Designing a minibinder for a YbgC/FadM family thioesterase

The target is a YbgC/FadM family acyl-CoA thioesterase from Thermodesulfobacteriota, or possibly one domain of it. Its binding site spans an exposed strand, a helical patch and nearby loops.

Target sequence: MVRTPYRVIYGDTDCGGVMYYGNYLRLFEIGRTEWIRRVGIAYKEIEERFEVILPVVEVFAKYKSPAFYDDLLEIETQLTEAKPLKLRFDYRIFREGNLLVQGYTVHVPIGKDMKAKRLPVELYELLKNHTTALSSER

Starting binder, 68 residues: QPPQPLSELLNEDGEIPEGYDFRQVEFEVTFVVADPDSEYDKEQGREVVRVLSEMNPGYNFSVRLVRQ

This is the structural model for those sequences.
């Protein structure tokens, strides 16, 4: 589990200072990118070293309360499922401990030929060893 | 190629088959909202498509709004 701070800027919001729904997906990406870095590999290295791209094939987001301009958010990111042809990341976004948004993204690894490709064993084992199935009891 | 929901891509094991060709695929993303008929949520859906397309160059998205 990784927590990533994010300050809401004007460019994130509508004219009333309310964050656009689509920008929470950018926050999911920010959290996912930092999560991967903390397990020992940059997202960019995955593409260059393993020649794998992780496109999003499913997104779910439940918007409980809006974020506003200048809010300081905490993006909580977890890898909750790791299979050779499927990754799922779950997200929770907080403002001062209050849950604003929760959701997930599902990814399928593909090669440079744009075809679904099993995660290389080294990468798969690294990701699998850092799933929420590791002792993360409250 | 027409937009495809994730469920049409999955095999019997709940995974996209190895070797499935993603070239020229347009993904349909299902977005759960409180009021899919409101102009607000429709506008937000269009923004979601814009954001996903910018974040994923070479991939195309459409959004389907469904009631929570």
């Amino acid at each position: 589990m990784v927590r990533t701070p994010y300050r809401v800027i004007y460019g994130d919001t509508d004219c009333g200072g309310v964050m656009y729904y689509g920008n929470y997906l950018r926050l999911f990406e920010i959290g996912r990118t930092e999560w991967i870095r903390r397990v020992g590999i940059a997202y960019k290295e995955i593409e260059e070293r393993f020649e794998v791209i992780l496109p999003v094939v499913e997104v779910f987001a439940k918007y409980k309360s809006p974020a506003f301009y200048d809010d300081l958010l905490e993006i909580e990111t977890q890898l909750t499922e790791a299979k050779p042809l499927k990754l799922r990341f779950d997200y929770r976004i907080f403002r001062e401990g209050n849950l604003l948004v929760q959701g997930y993204t599902v990814h399928v690894p593909i090669g440079k030929d744009m075809k679904a490709k099993r995660l290389p064993v080294e990468l798969y084992e690294l990701l699998k060893n850092h799933t929420t199935a590791l002792s993360s009891e409250r | 190629q027409p937009p495809q929901p994730l469920s049409e891509l999955l095999n019997e094991d709940g995974e996209i088959p190895e070797g499935y060709d993603f070239r020229q695929v347009e993904f349909e993303v299902t977005f759960v909202v409180a009021d899919p008929d409101s102009e607000y949520d429709k506008e937000q859906g269009r923004e979601v498509v814009r954001v996903l397309s910018e974040m994923n160059p070479g991939y195309n998205f459409s959004v389907r709004l469904v009631r929570q």

All structures and binding outcomes here come from computation, not from measurement. Each trial mutates the incumbent, the best design so far, and is ranked against it. Residues belong to the binder unless marked as the target's.

Problem: F61, in the binder's second strand, only grazes target V56. What does F61S do?

Solution: The variant ranks about level, and the incumbent stays. Serine makes no lasting contact, and L6 and M55 lose touch with target E58 and R26, respectively. The ring appears to add little to the interface.

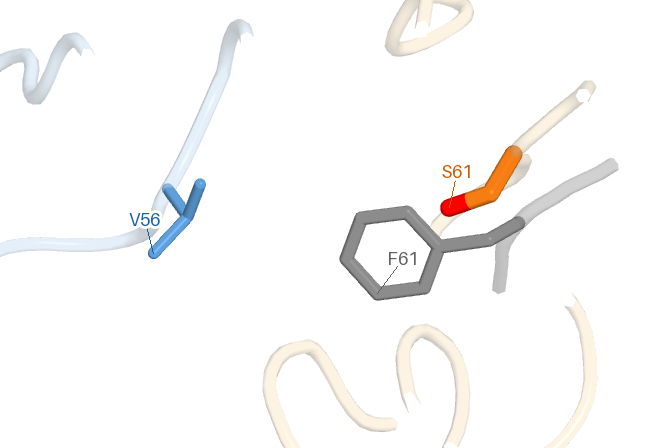
F61S beside target V56, with the old side chain in gray, the new one in orange and the target in blue. Each close-up shows one of several predicted models, with close polar atoms joined by dashes; the text goes by what most predictions agree on, which may be fewer bonds.

Problem: Loop residue F22 lies against target V57, V108, I110 and A116, and shares a backbone hydrogen bond with target M114. How does F22L fare?

Solution: It ranks far higher and becomes the incumbent. Leucine keeps the backbone bond and the contacts with target V108 and I110, but leaves target V57 and A116. A smaller aliphatic side chain may fit this hydrophobic patch more comfortably than a rigid ring, though the contacts alone do not explain so large a gain.

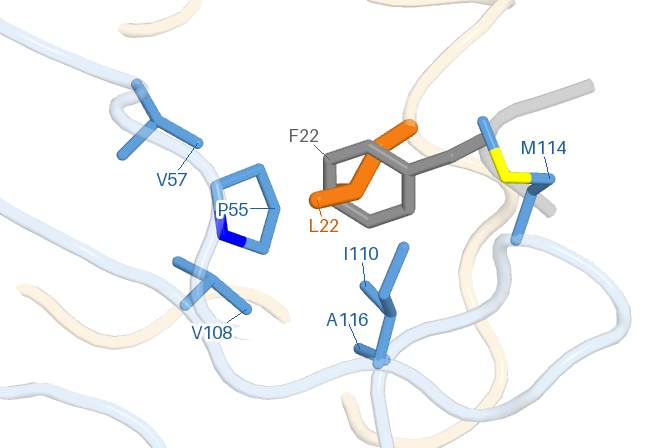
F22L among target V57, V108, I110, M114 and A116.

Problem: V32, in the first strand, touches target F60 and K62 and pairs its backbone with target A61 and Y63. What follows from V32F?

Solution: The design ranks lower, so valine stays. Phenylalanine has the same partners, but neighbouring F31 loses contact with target Y21. The added bulk may disturb how the strand sits.

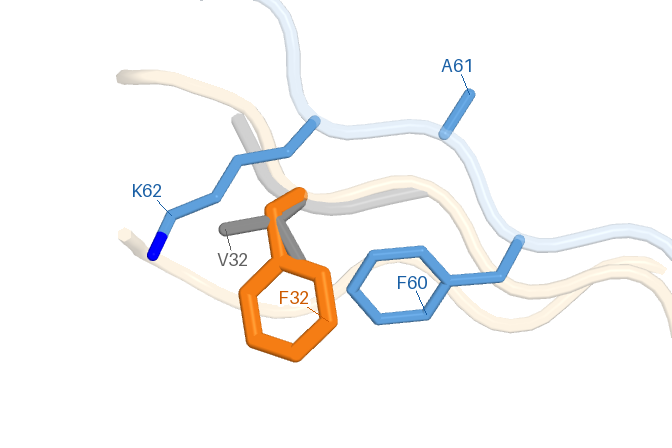
V32F beside target F60, A61 and K62.

Problem: In the loop, G19 bonds to the backbone of target A116, and L22 meets target V108 and I110. Strand residue F31 touches target Y21, A61 and Y63, and helix residue V48 touches target Y21. What happens with G19W, L22M, F31M and V48Y together?

Solution: This combination ranks far lower and is dropped. W19 keeps the backbone bond, M22 adds target A116, and M31 loses target A61. Y48 spreads onto target G22 and L25 and hydrogen-bonds to target Y63. Losing glycine's flexibility or crowding the helix could outweigh the new contacts, but no single mutation can be blamed.

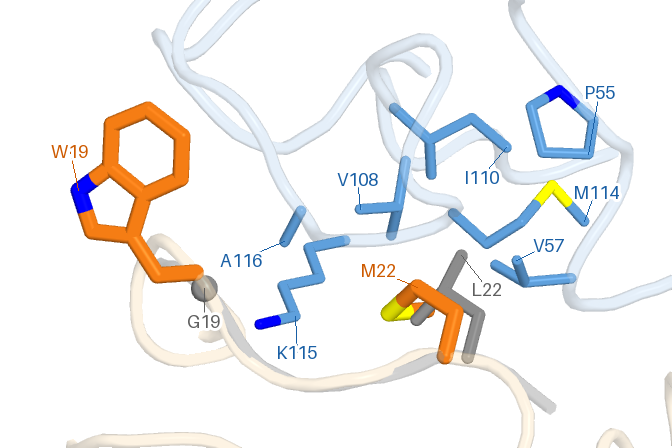
L22M and G19W near target V108, I110, M114 and A116.

Problem: Loop residue L6 rests on target V57, and F31 on target Y21, A61 and Y63. From the helix, D41 and Q44 hydrogen-bond to target Y21. Where do L6R, F31W, D41E and Q44Y leave the design?

Solution: They rank lower together, and none is kept. R6 forms a salt bridge with target E58 but sits near the like charge of target K86. W31 trades target Y63 for target Y24 and L25, E41 keeps its bond, and Y44 bonds to target D14 instead. Repulsion and lost hydrophobic contact, including that of I16 with target V108, may offset the gains.

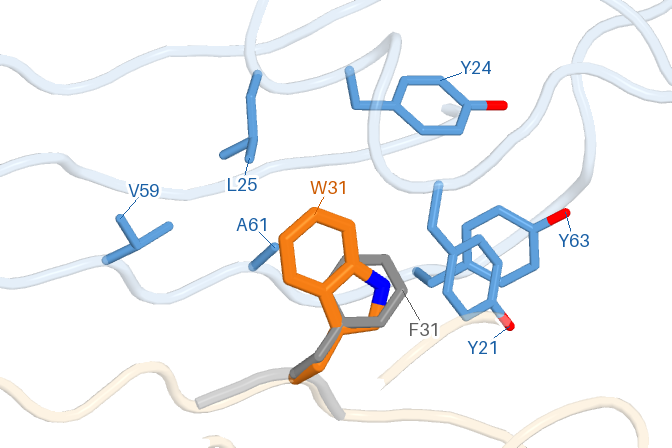
F31W among target Y21, Y24, L25, A61 and Y63.

Problem: L22 sits against target V108 and I110. Does its isomer, introduced by L22I, change the ranking?

Solution: The ranking hardly moves, and leucine remains. Isoleucine touches target P55, I110 and M114 and preserves the backbone bond. The patch seems to accept either branched shape.

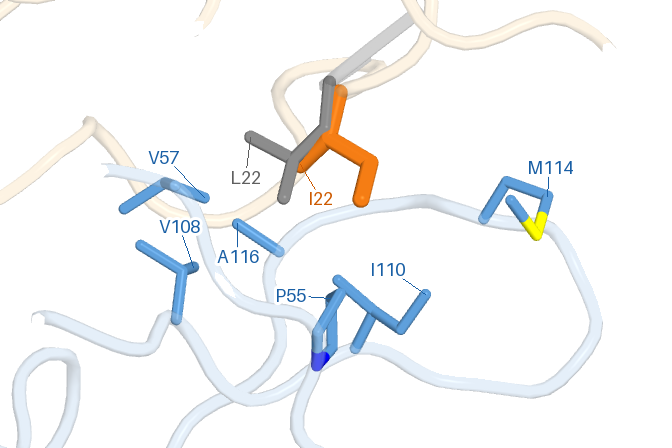
L22I among target P55, V108, I110 and M114.

Problem: In the loop, the backbone of D13 bonds to target K83, E15 touches target K83 and L85, and E18 touches target L85 and R118. Strand residue T30 pairs with target V59 and A61. What comes of D13Q, E15F, E18W and T30M?

Solution: The variant ranks far lower and is set aside. It cannot be placed reliably on the target, so its contacts are unknown. Removing acidic residues that face a basic surface is a plausible cause, though the mutations are not tested separately.

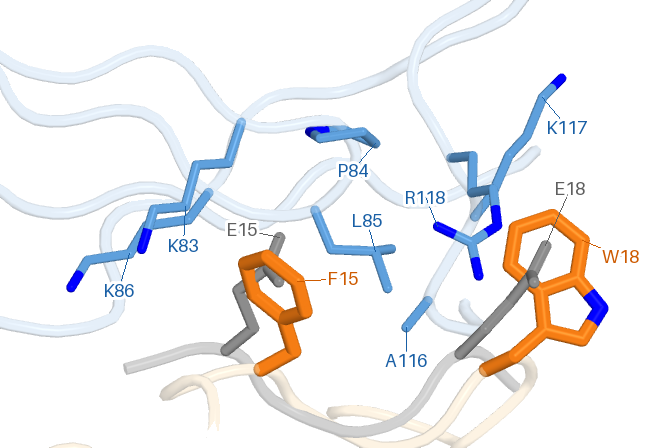
E15F and E18W with target K83, L85, K86 and R118.

Problem: D13 bonds through its backbone to target K83. Along the first strand, E28 skims target V57 to V59, T30 pairs with target V59 and A61, and V33 touches target Y21. How do D13N, E28D, T30I and V33A compare?

Solution: The set ranks lower, leaving the incumbent in place. N13 and I30 retain the earlier contacts, and D28 makes a backbone bond with target V59. A33 scarcely reaches target Y21, and Q68 loses its bond to the backbone of target Y63. Those losses, or the missing charge at position 13, may contribute.

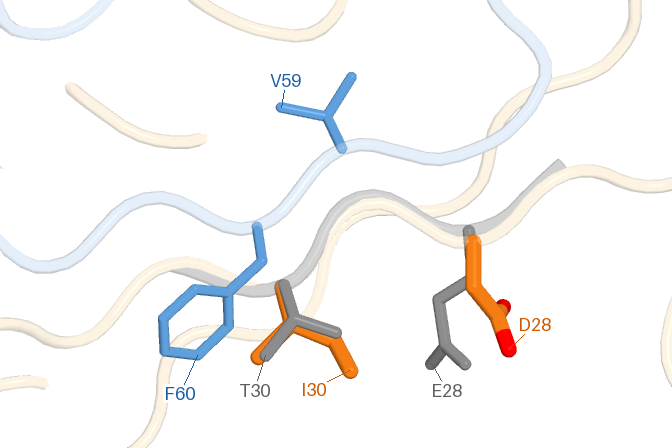
T30I and E28D beside target V59 and F60.

Problem: L6 touches target V57 from a loop. What is the effect of L6Y?

Solution: The design ranks higher, and the mutation is carried forward. Tyrosine keeps target V57 and extends to target V106 and V108, while E28 gains a backbone bond with target V57. The ring probably covers this cluster of valines more fully.

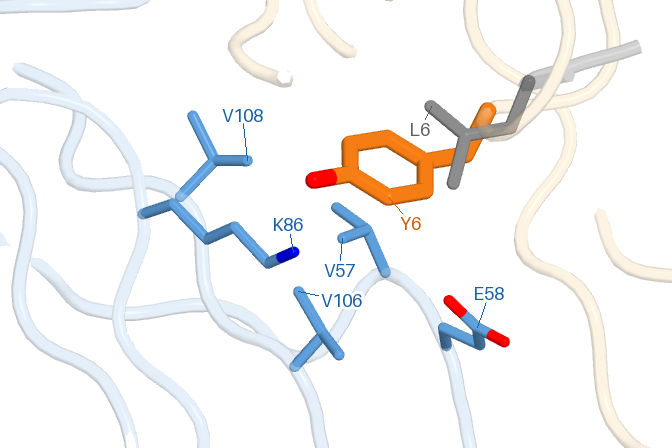
L6Y near target V57, V106 and V108.

Problem: F31 now lies among target Y21, L25, A61 and Y63. Where does F31L place?

Solution: It ranks higher and takes over as incumbent. Leucine retains only target Y63, while Y40 exchanges a hydrogen bond to target D14 for contact with target Y21. A compact side chain may let the strand and helix settle better, although the contacts offer no clear explanation.

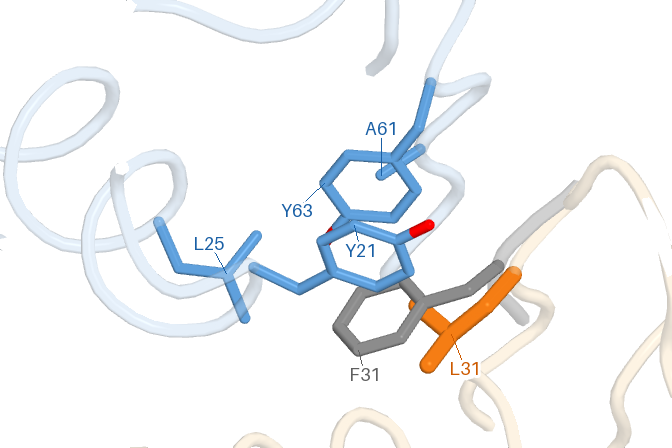
F31L among target Y21, L25, A61 and Y63.

Problem: The binder's Y20, in a loop, shares a backbone hydrogen bond with target A116. What does Y20T bring?

Solution: The rank is essentially unchanged, and the incumbent stands. Threonine makes the same bond, which suggests that the backbone matters more than the side chain here.

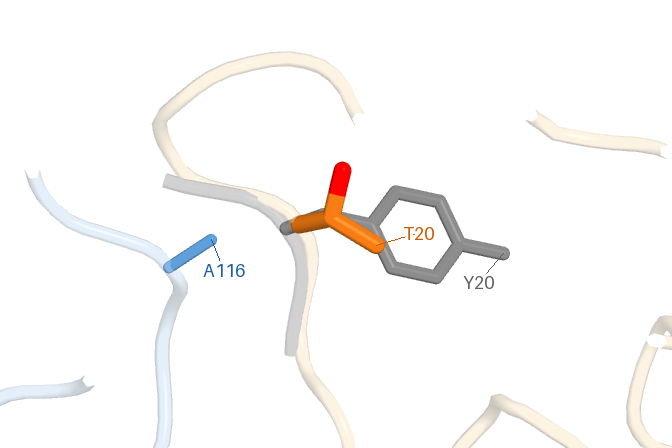
Y20T beside target A116.

Problem: The binder's Y20 bonds to target A116, strand residue F27 touches target V56 and V57, helix residue M55 meets target E29, and loop residue Y59 covers target P55 and M114. What if Y20T is combined with F27A, M55Q and Y59L?

Solution: The result ranks higher, and all four mutations enter the incumbent. T20 keeps its bond, A27 still touches target V57, L59 still touches target P55, and Q55 hydrogen-bonds to target E29. R23 and N56 gain bonds to the backbone of target D113 and V56, respectively. Smaller side chains may allow a closer approach, and an amide suits a carboxylate partner. Y20T alone changes little, but the credit cannot be divided further.

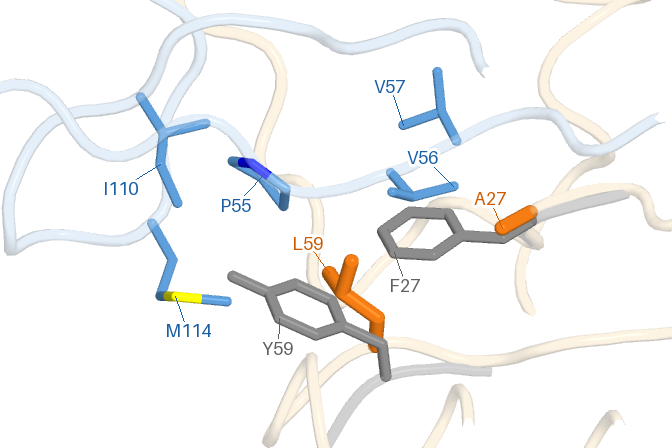
Y59L and F27A near target P55, V56, V57 and M114.

Problem: Loop residue E18 leans against target R118. How does the shorter side chain of E18D do?

Solution: It ranks about the same and is not adopted. Aspartate keeps both the contact and the negative charge, so the exact length seems unimportant.

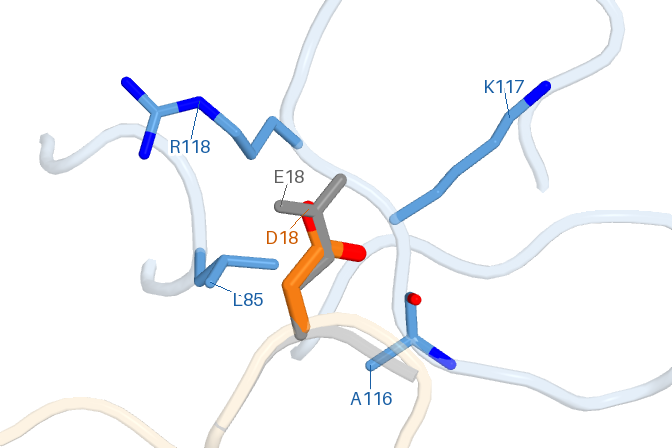
E18D near target L85 and R118.

Problem: On the helix, E54 just brushes target R26. What results from E54Y?

Solution: The two designs rank roughly alike, so glutamate stays. Tyrosine finds no stable partner, and V51 loses contact with target R26. Position 54 probably lies too far toward the edge to matter much.

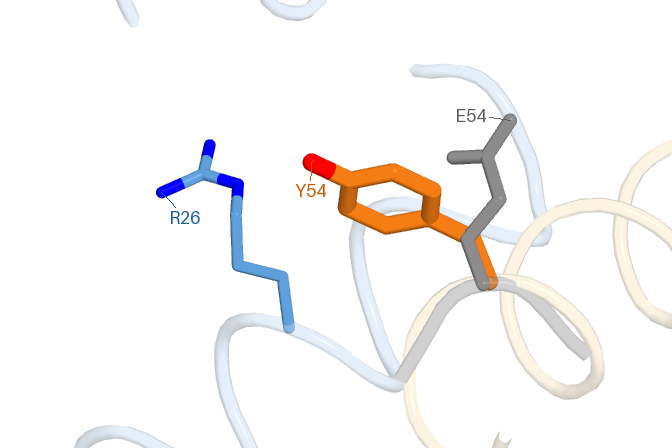
E54Y with target R26.

Problem: E15 touches target K83 and L85 and hydrogen-bonds to the latter's backbone. T30 pairs with the target strand beside target F60, V33 meets target Y21, and E54 grazes target R26. How do E15D, T30R, V33I and E54L fare?

Solution: Together they rank lower and are discarded. D15 forms a salt bridge with target K83 but gives up target L85. R30 preserves the pairing, I33 adds target Y63, and L54 has no lasting contact. Elsewhere, Y40 leaves target Y21 and E47 loses its bond to target G22. The lost bonds to the target's backbone may cost more than the salt bridge returns.

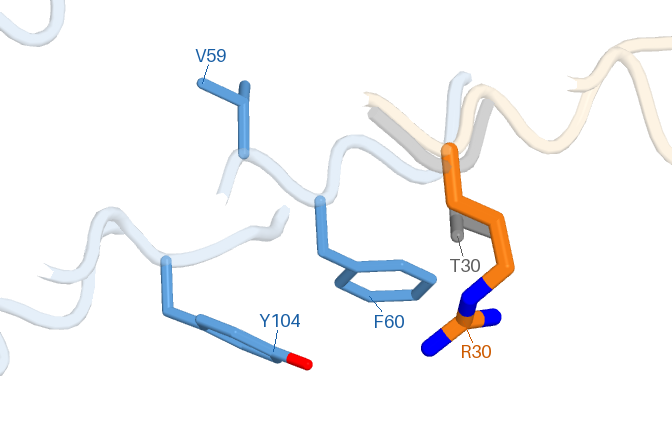
T30R near target V59, F60 and Y104.

Problem: E15 meets target K83 and L85, and A27 touches target V57. On the helix, D41 hydrogen-bonds to target Y21 and V48 rests against it. What is the outcome of E15Q, A27L, D41F and V48M?

Solution: This variant ranks lower, and the incumbent holds. Q15 and L27 keep the same partners. F41 touches target Y21 without a hydrogen bond, M48 shifts to target L25, and Y40, E47 and V51 lose contacts. A disturbed helix interface is a likely reason, though no mutation is isolated.

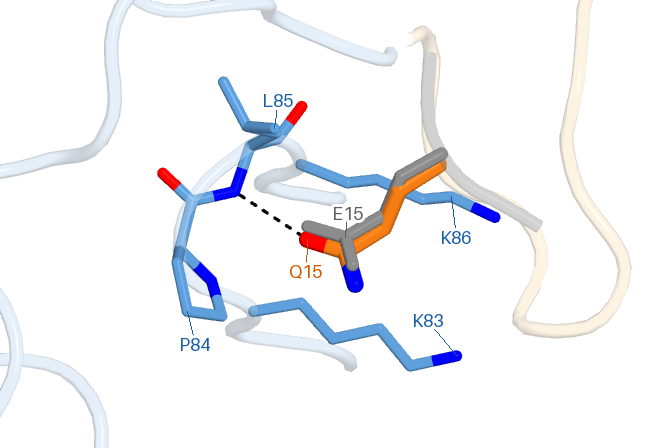
E15Q beside target K83, P84, L85 and K86.

The best design overall comes from the twelfth trial. It carries L6Y, Y20T, F22L, F27A, F31L, M55Q and Y59L, ranks far higher than the start, and has a confidently predicted interface.

Final sequence: QPPQPYSELLNEDGEIPEGTDLRQVEAEVTLVVADPDSEYDKEQGREVVRVLSEQNPGLNFSVRLVRQ

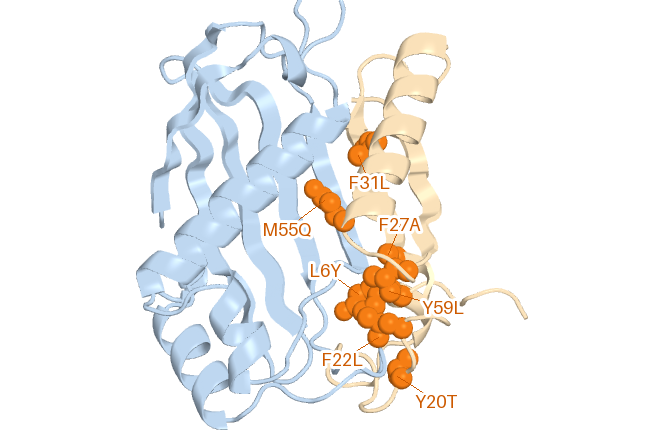
The final complex, with the target in pale blue, the binder in pale orange and side chains that differ from the start as orange spheres.

The predictions favor a binder whose first strand pairs with target V57 to Y63 through the backbone of positions 28, 30 and 32. Around that pairing, fit appears to matter more than the number of contacts. Single mutations support leucine or isoleucine at 22 by target I110, leucine at 31 against target Y63, valine over phenylalanine at 32, and tyrosine at 6 over target V57 and V106.

Grouped mutations give less certain support for alanine at 27, leucine at 59, glutamine at 55 facing target E29, and acidic residues at 13, 15 and 18 near target K83 and R118. They also favor keeping D41, Q44 and V48 around target Y21. Positions 20, 54 and 61 tolerate the replacements tried alone. For predicted binding, the things to avoid are phenylalanine at 22, 31 or 32, and combinations that strip the loop's negative charge or put bulkier side chains around target Y21.